A phenylalanine, set in a loop among lysines and aliphatic side chains, is the landmark of this site on a bacterial RelE family toxin, the toxic partner of a toxin-antitoxin system. The binder is an 85-residue miniprotein. All structures and binding effects described here are predicted by computation, and none has been measured.

Target sequence: MAIRSFLHPGLERFARTGDTSGIVAQHAPKLNQLLAQLSFSGGSSLHLKQVPGFHSVKLKFQTELYAVKVNASWRLIFRIENGEICDLDYVQYH

Starting binder, the first lead: LEELIRLINEHGLSDEEAFDAIRNRLYPDATFEELVDMFFEPDPNFPGGGGGPPPPRMVIKAMGLYFAENPDLYQEMLDAIEELI

At the outset, binder helix 1 lies against target Leu7. Helix 3 and the loop after it follow the target loop from Val57 to that phenylalanine, Phe61, while helix 4 covers the strands bearing target Ile77, Asp89 and Val91.

## Round 1: Met58Phe and Ala62Tyr

What happens when binder helix 4 gains two aromatic rings?

Result: Predicted binding is greatly reduced. Met58 had rested against target Ile77, Val91 and Tyr93, while Ala62 only grazed target Leu59 and Phe61. The mutant cannot be placed reliably, so its contacts are unknown. The rings may be too bulky for this face of the helix.

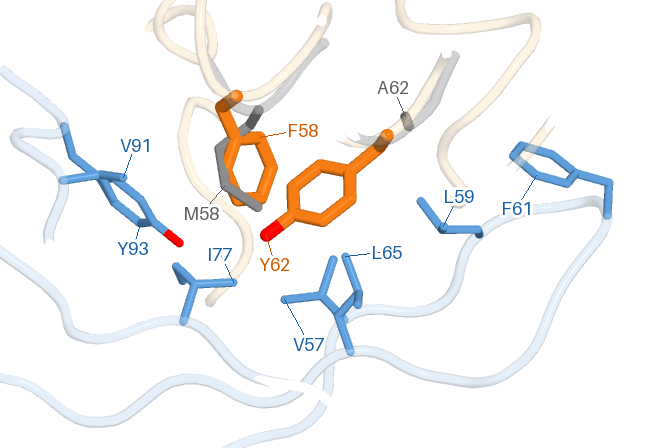
Met58Phe and Ala62Tyr near target Leu59, Phe61, Ile77 and Tyr93, with old side chains gray, new ones orange and target residues blue. In every panel, a dashed line is a polar contact in that particular model; the text counts only contacts that most of the models share.

## Round 2: Asp37Leu and Ala62Met

How does the binder respond to more hydrophobic side chains in helices 3 and 4?

Result: It is predicted to bind far more weakly. Asp37 had made a backbone hydrogen bond to target Lys60, but no dependable binding mode remains for comparison. Both this round and the previous one enlarge Ala62, which suggests limited room there, though neither isolates that change.

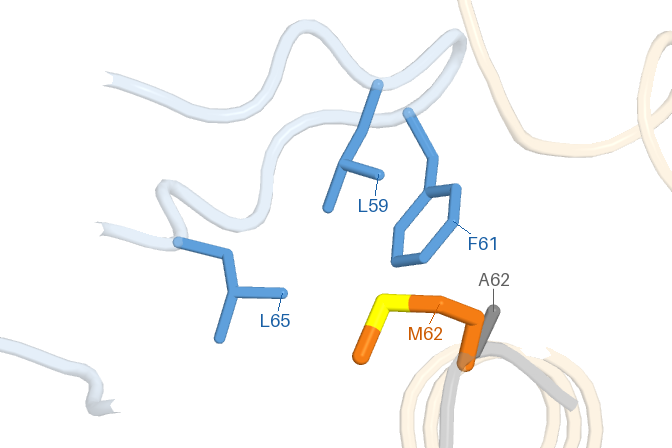
Ala62Met beside target Leu59, Phe61 and Leu65.

## Round 3: Glu41Pro and Arg57Lys

What comes of a proline in the binder's long loop and a different positive residue in helix 4?

Result: Predicted binding is essentially unchanged, and the starting design remains the current lead. Pro41 loses glutamate's backbone hydrogen bond with target Lys58, as expected without an amide hydrogen, but touches Lys58, Leu59 and Lys60. Lys57 keeps the salt bridge to target Asp89. It gives up arginine's hydrogen bond to the backbone of target Leu7, while binder Asn9 gains one, so gains and losses may cancel.

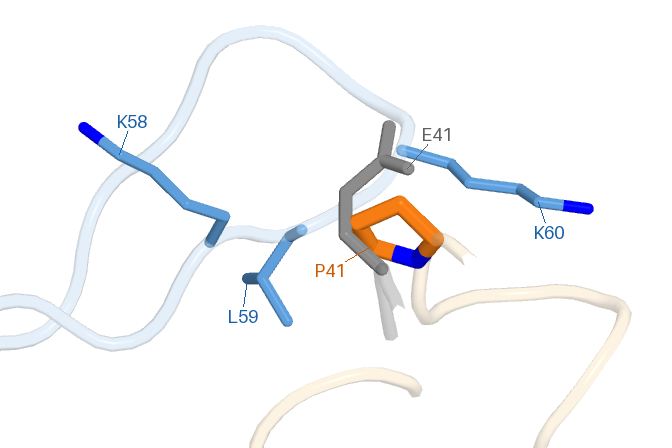
Glu41Pro alongside target Lys58, Leu59 and Lys60.

## Round 4: Lys61Arg and Tyr66Ala

Does it matter if helix 4 has one side chain lengthened and another trimmed?

Result: Predicted affinity decreases. Arg61 retains the salt bridge to target Asp89 but leaves Leu7 for Ile77 and the backbone of Asp87. Ala66 still reaches target Phe61, yet the binder shifts and its Phe39 loses contact with that ring. Thinner aromatic cover of Phe61 is one possible cause, although the arginine could also contribute.

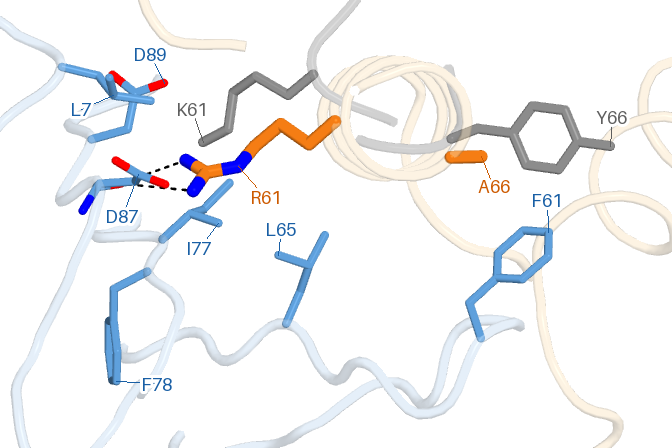
Lys61Arg and Tyr66Ala with target Leu7, Phe61, Ile77, Asp87 and Asp89.

## Round 5: Pro56Lys and Tyr66Lys

What do two added lysines do in helix 4?

Result: The predicted effect is strongly negative, and the binder's position becomes uncertain. Pro56 had no consistent partner, whereas Tyr66 leaned on target Phe61. A charged side chain is probably a poor neighbor for that ring, and removing the proline may also alter how the helix begins.

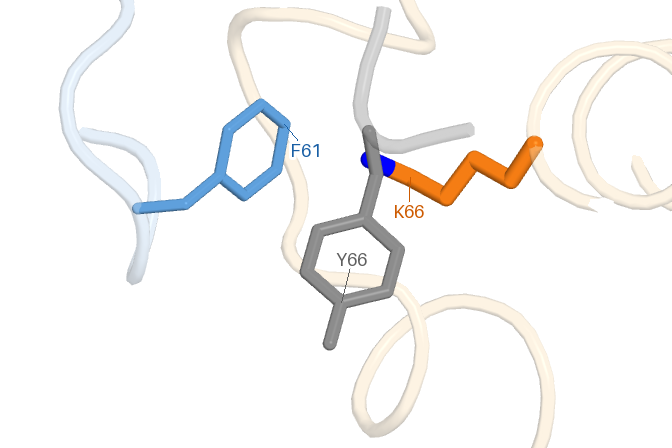
Tyr66Lys near target Phe61, with the variant laid onto the earlier design's pose.

## Round 6: Glu2Gln and Tyr27Phe

What follows when helix 1 loses a charge and a binder loop loses a hydroxyl?

Result: Predicted binding is improved, and both mutations enter the current lead. Glu2 had held its negative charge close to target Asp87. Neutral Gln2 instead hydrogen bonds to Asp87 and to the backbone of target Phe6, while still touching Leu7. Replacing repulsion with hydrogen bonds is the likely explanation. Position 27 has no lasting target contact in either form, though an indirect contribution is possible.

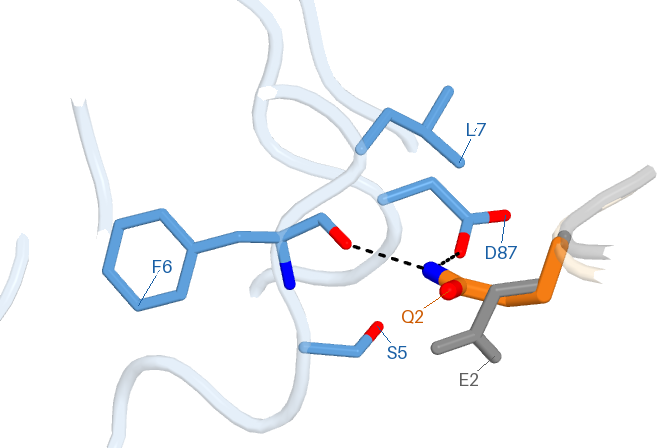
Glu2Gln among target Ser5, Phe6, Leu7 and Asp87.

## Round 7: Leu13Ile and Asn45Asp

How do two size-preserving swaps in the binder's loops fare?

Result: This design is predicted to bind more tightly and becomes the current lead. Neither position engages the target steadily, before or after, so direct contacts do not explain the gain. Elsewhere, binder Asn9 now hydrogen bonds to the backbone of target Leu7 and touches Pro9, and binder Asp43 forms a salt bridge with target Lys58. Binder Arg57 loses contact with target Val91.

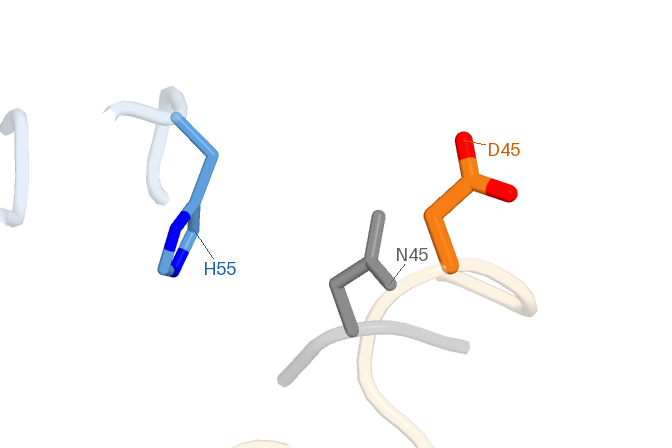
Asn45Asp shown with target His55.

## Round 8: Pro55Leu and Ala62Leu

What is the effect of one leucine just before helix 4 and another within it?

Result: Predicted affinity falls sharply, with no trustworthy model of the complex. Pro55 had sat against target Tyr93, and proline rings often pair well with aromatic faces. Losing that fit could be responsible, as could crowding at binder position 62.

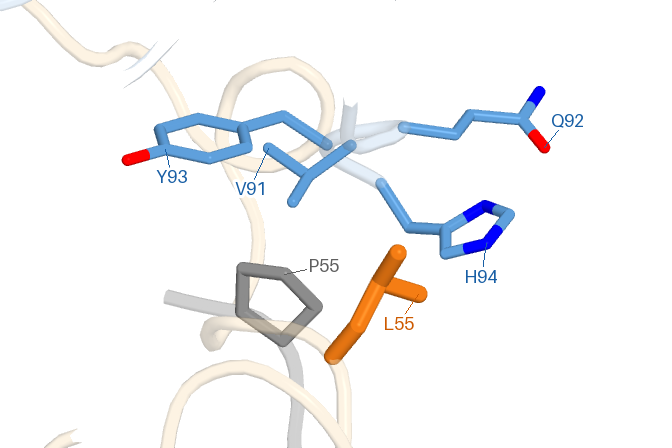
Pro55Leu near target Val91, Gln92 and Tyr93.

## Round 9: Phe39Lys and Leu65Ser

How does the binder take to polar residues at these positions in helices 3 and 4?

Result: The pair is expected to hurt binding badly. Phe39 had touched target Phe61 and shared a backbone hydrogen bond with Lys60, while binder Leu65 covered target Phe61, Thr63 and Leu65. The mutant finds no convincing position, plausibly because both mutations strip hydrophobic surface from the same patch.

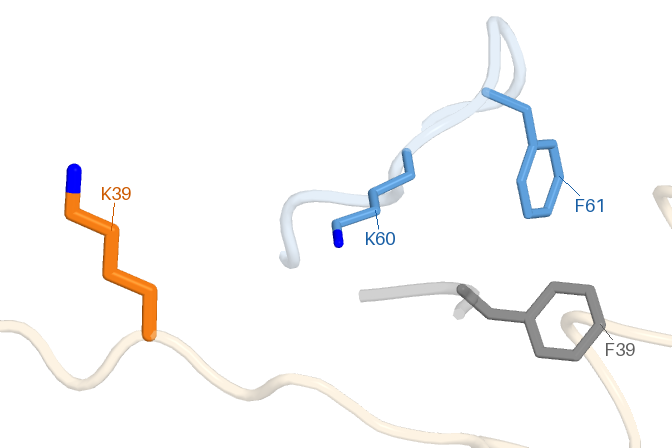
Phe39Lys beside target Lys60 and Phe61, with the variant superimposed on the earlier design's pose.

## Round 10: Phe40Ser and Pro55Ile

What if both ends of the binder's long loop change?

Result: Predicted binding is much weaker, and the new contacts cannot be assigned. Phe40 had covered target Val57 and Leu59, a nonpolar surface that small, polar serine is unlikely to shield. The proline facing target Tyr93 is replaced too, so either loss could matter.

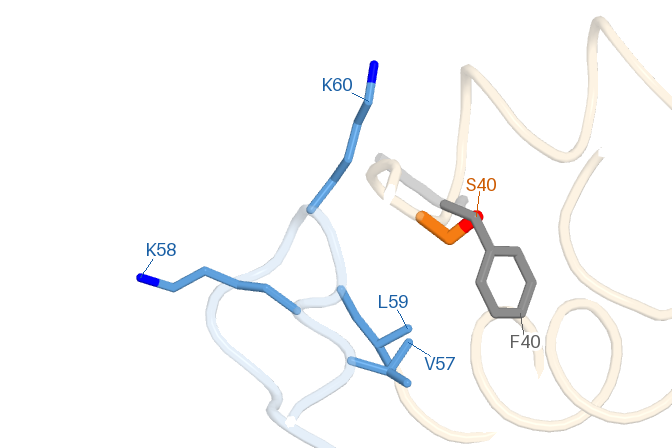
Phe40Ser with target Val57, Lys58, Leu59 and Lys60.

## Round 11: Ile5Met and Met38Leu

Does exchanging hydrophobic residues in helices 1 and 3 make a difference?

Result: Predicted affinity increases, and the current lead takes on both mutations. Met5 contacts target Leu7 as isoleucine did, and Leu38, like the methionine before it, only brushes target Lys60. The salt bridge from binder Asp43 to target Lys58 is lost. These contacts leave the gain unexplained, though flexible methionine might fit Leu7 more closely.

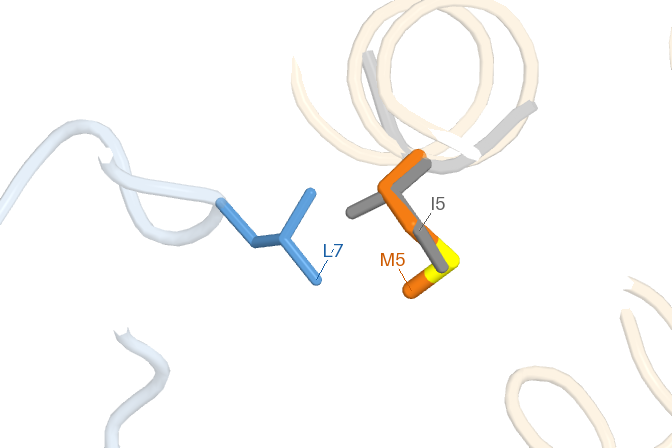
Ile5Met next to target Leu7.

## Round 12: Gly50Pro and Lys61Gln

What results from stiffening the glycine-rich loop and removing a charge from helix 4?

Result: The predicted effect is negative. Gln61 touches target Leu7 but trades the salt bridge with Asp89 for a hydrogen bond. Pro50 rests against target Arg75 and Tyr93, without glycine's backbone hydrogen bond to Arg75. Binder Gly48 and Gly49 also lose their bonds to target Tyr93 and His55. New packing elsewhere apparently does not repay these polar losses.

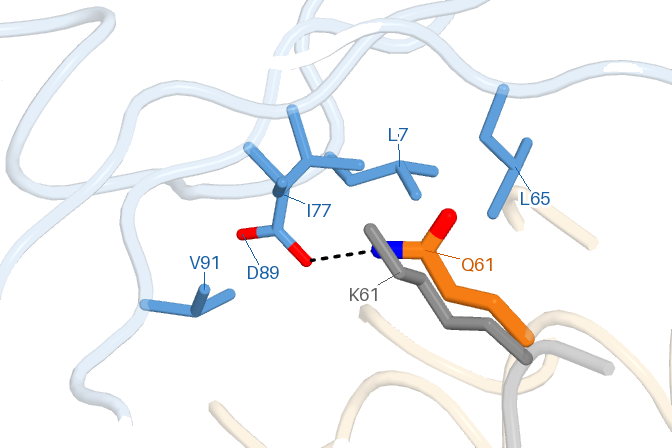
Lys61Gln with target Leu7, Ile77 and Asp89.

## Round 13: Glu34Asp and Lys61Gln

How does the same glutamine behave alongside a shorter acid in helix 3?

Result: Predicted binding drops steeply. Position 34 makes no regular target contact with either side chain. Gln61 again offers target Asp89 a hydrogen bond in place of a salt bridge, and the Gly48 and Gly49 bonds again disappear. The lost charge is a reasonable suspect, but the contacts do not show why the penalty is larger here.

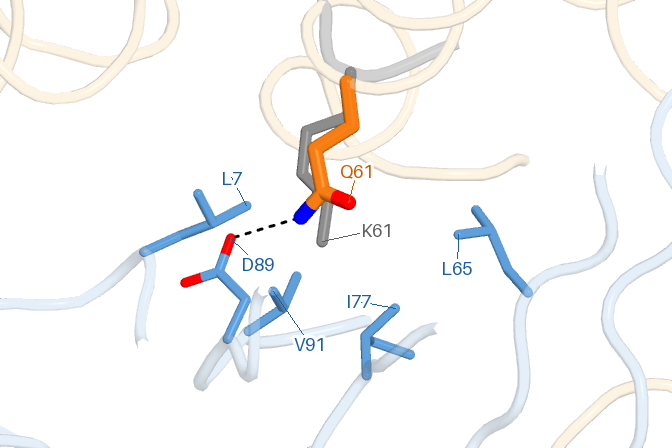
Lys61Gln amid target Leu7, Leu65, Asp89 and Val91.

## Round 14: Met5Phe and Phe40Glu

What happens when helix 1 gains a ring and the long loop swaps one for an acid?

Result: The mutant is predicted to bind much more weakly. Phe5 still touches target Leu7, but Glu40 abandons target Val57 and Leu59. The binder's backbone pairing slips by one residue: Glu40 takes over from Glu41 at target Lys58, and Leu38 from Phe39 at target Lys60 and Phe61. Binder Asp37 gains a salt bridge to Lys60. The slip suggests that Phe40 helps hold this segment in register.

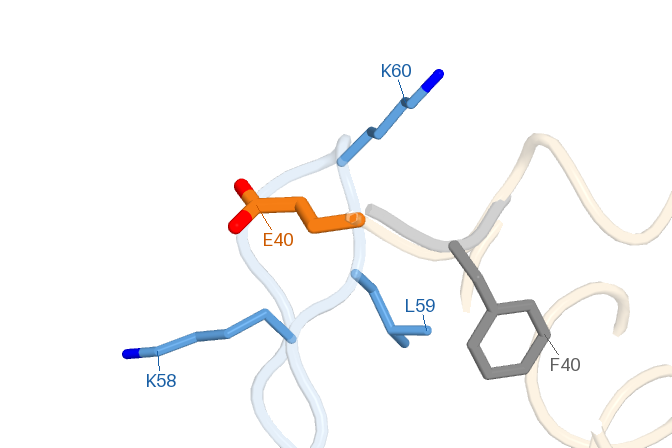
Phe40Glu near target Lys58, Leu59 and Lys60, with the old binder laid onto the new pose.

## Round 15: Gly49Leu and Lys61Gln

What does a leucine in the glycine stretch do in combination with Gln61?

Result: Predicted affinity decreases greatly. Leu49 contacts target Arg75, and glycine's backbone hydrogen bond to target His55 is gone. Binder Phe46 moves from His55 to target Val57, and binder Phe39 parts from target Phe61. Gln61 once more only hydrogen bonds to Asp89, so the rearranged loop and the missing salt bridge may both contribute.

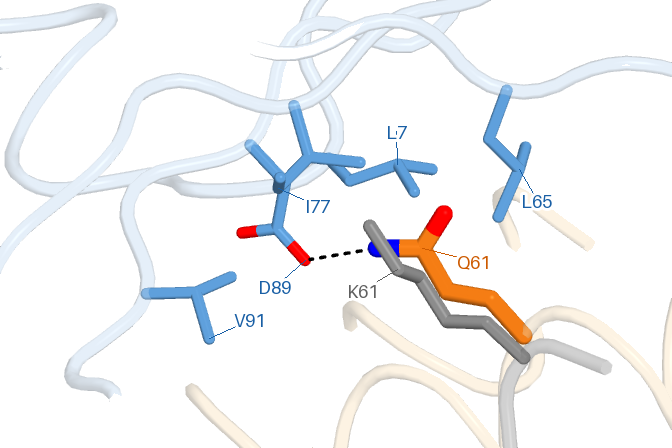
Lys61Gln shown with target Leu7, Ile77, Asp89 and Val91.

## Round 16: Arg57Tyr and Met58Phe

How do adjacent aromatic residues fare early in helix 4?

Result: They are expected to hurt binding severely, and the current lead stands. Arg57 had formed a salt bridge with target Asp89, and Met58 had nestled among target Ile77, Val91 and Tyr93. No reliable arrangement emerges for the mutant. Tyrosine lacks the positive charge, and a rigid ring may not fit where methionine does.

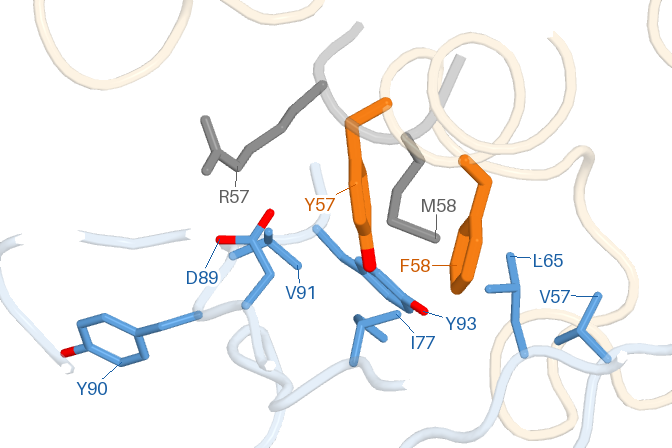
Arg57Tyr and Met58Phe near target Ile77, Asp89, Val91 and Tyr93.

## The resulting design

The best design is the lead from round 11, carrying Glu2Gln, Ile5Met, Leu13Ile, Tyr27Phe, Met38Leu and Asn45Asp. Its predicted binding is greatly improved over the start, and its interface is modelled with confidence.

Final sequence: LQELMRLINEHGISDEEAFDAIRNRLFPDATFEELVDLFFEPDPDFPGGGGGPPPPRMVIKAMGLYFAENPDLYQEMLDAIEELI

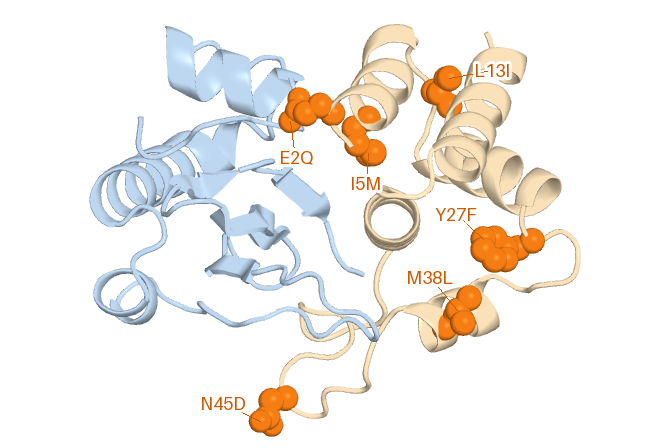
The final complex, with the target pale blue, the binder pale orange and side chains that differ from the start as orange spheres.

## What this target wants

Because the mutations come in pairs, preferences at single positions are inferences. The predictions favor hydrophobic cover for the target's Val57 to Phe61 loop: binder Phe39, Leu65 and Tyr66 around Phe61, and Phe40 over Val57 and Leu59, supported by backbone hydrogen bonds to target Lys58 and Lys60.

Opposite target Asp89, they favor positive residues at binder positions 57 and 61, with lysine apparently able to replace Arg57. In helix 1, they favor a neutral hydrogen bonding side chain at position 2, beside target Asp87, and an aliphatic one such as Met5 against target Leu7. Binder Pro55 and flexible Met58 suit the surface around target Tyr93, while Gly48 to Gly50 offer backbone hydrogen bonds to target Tyr93, His55 and Arg75.

The predictions disfavor designs that enlarge binder Ala62, put phenylalanine at 58, neutralize Lys61, replace Pro55, Gly49 or Gly50, or bring polar side chains to positions 39, 40, 65 or 66.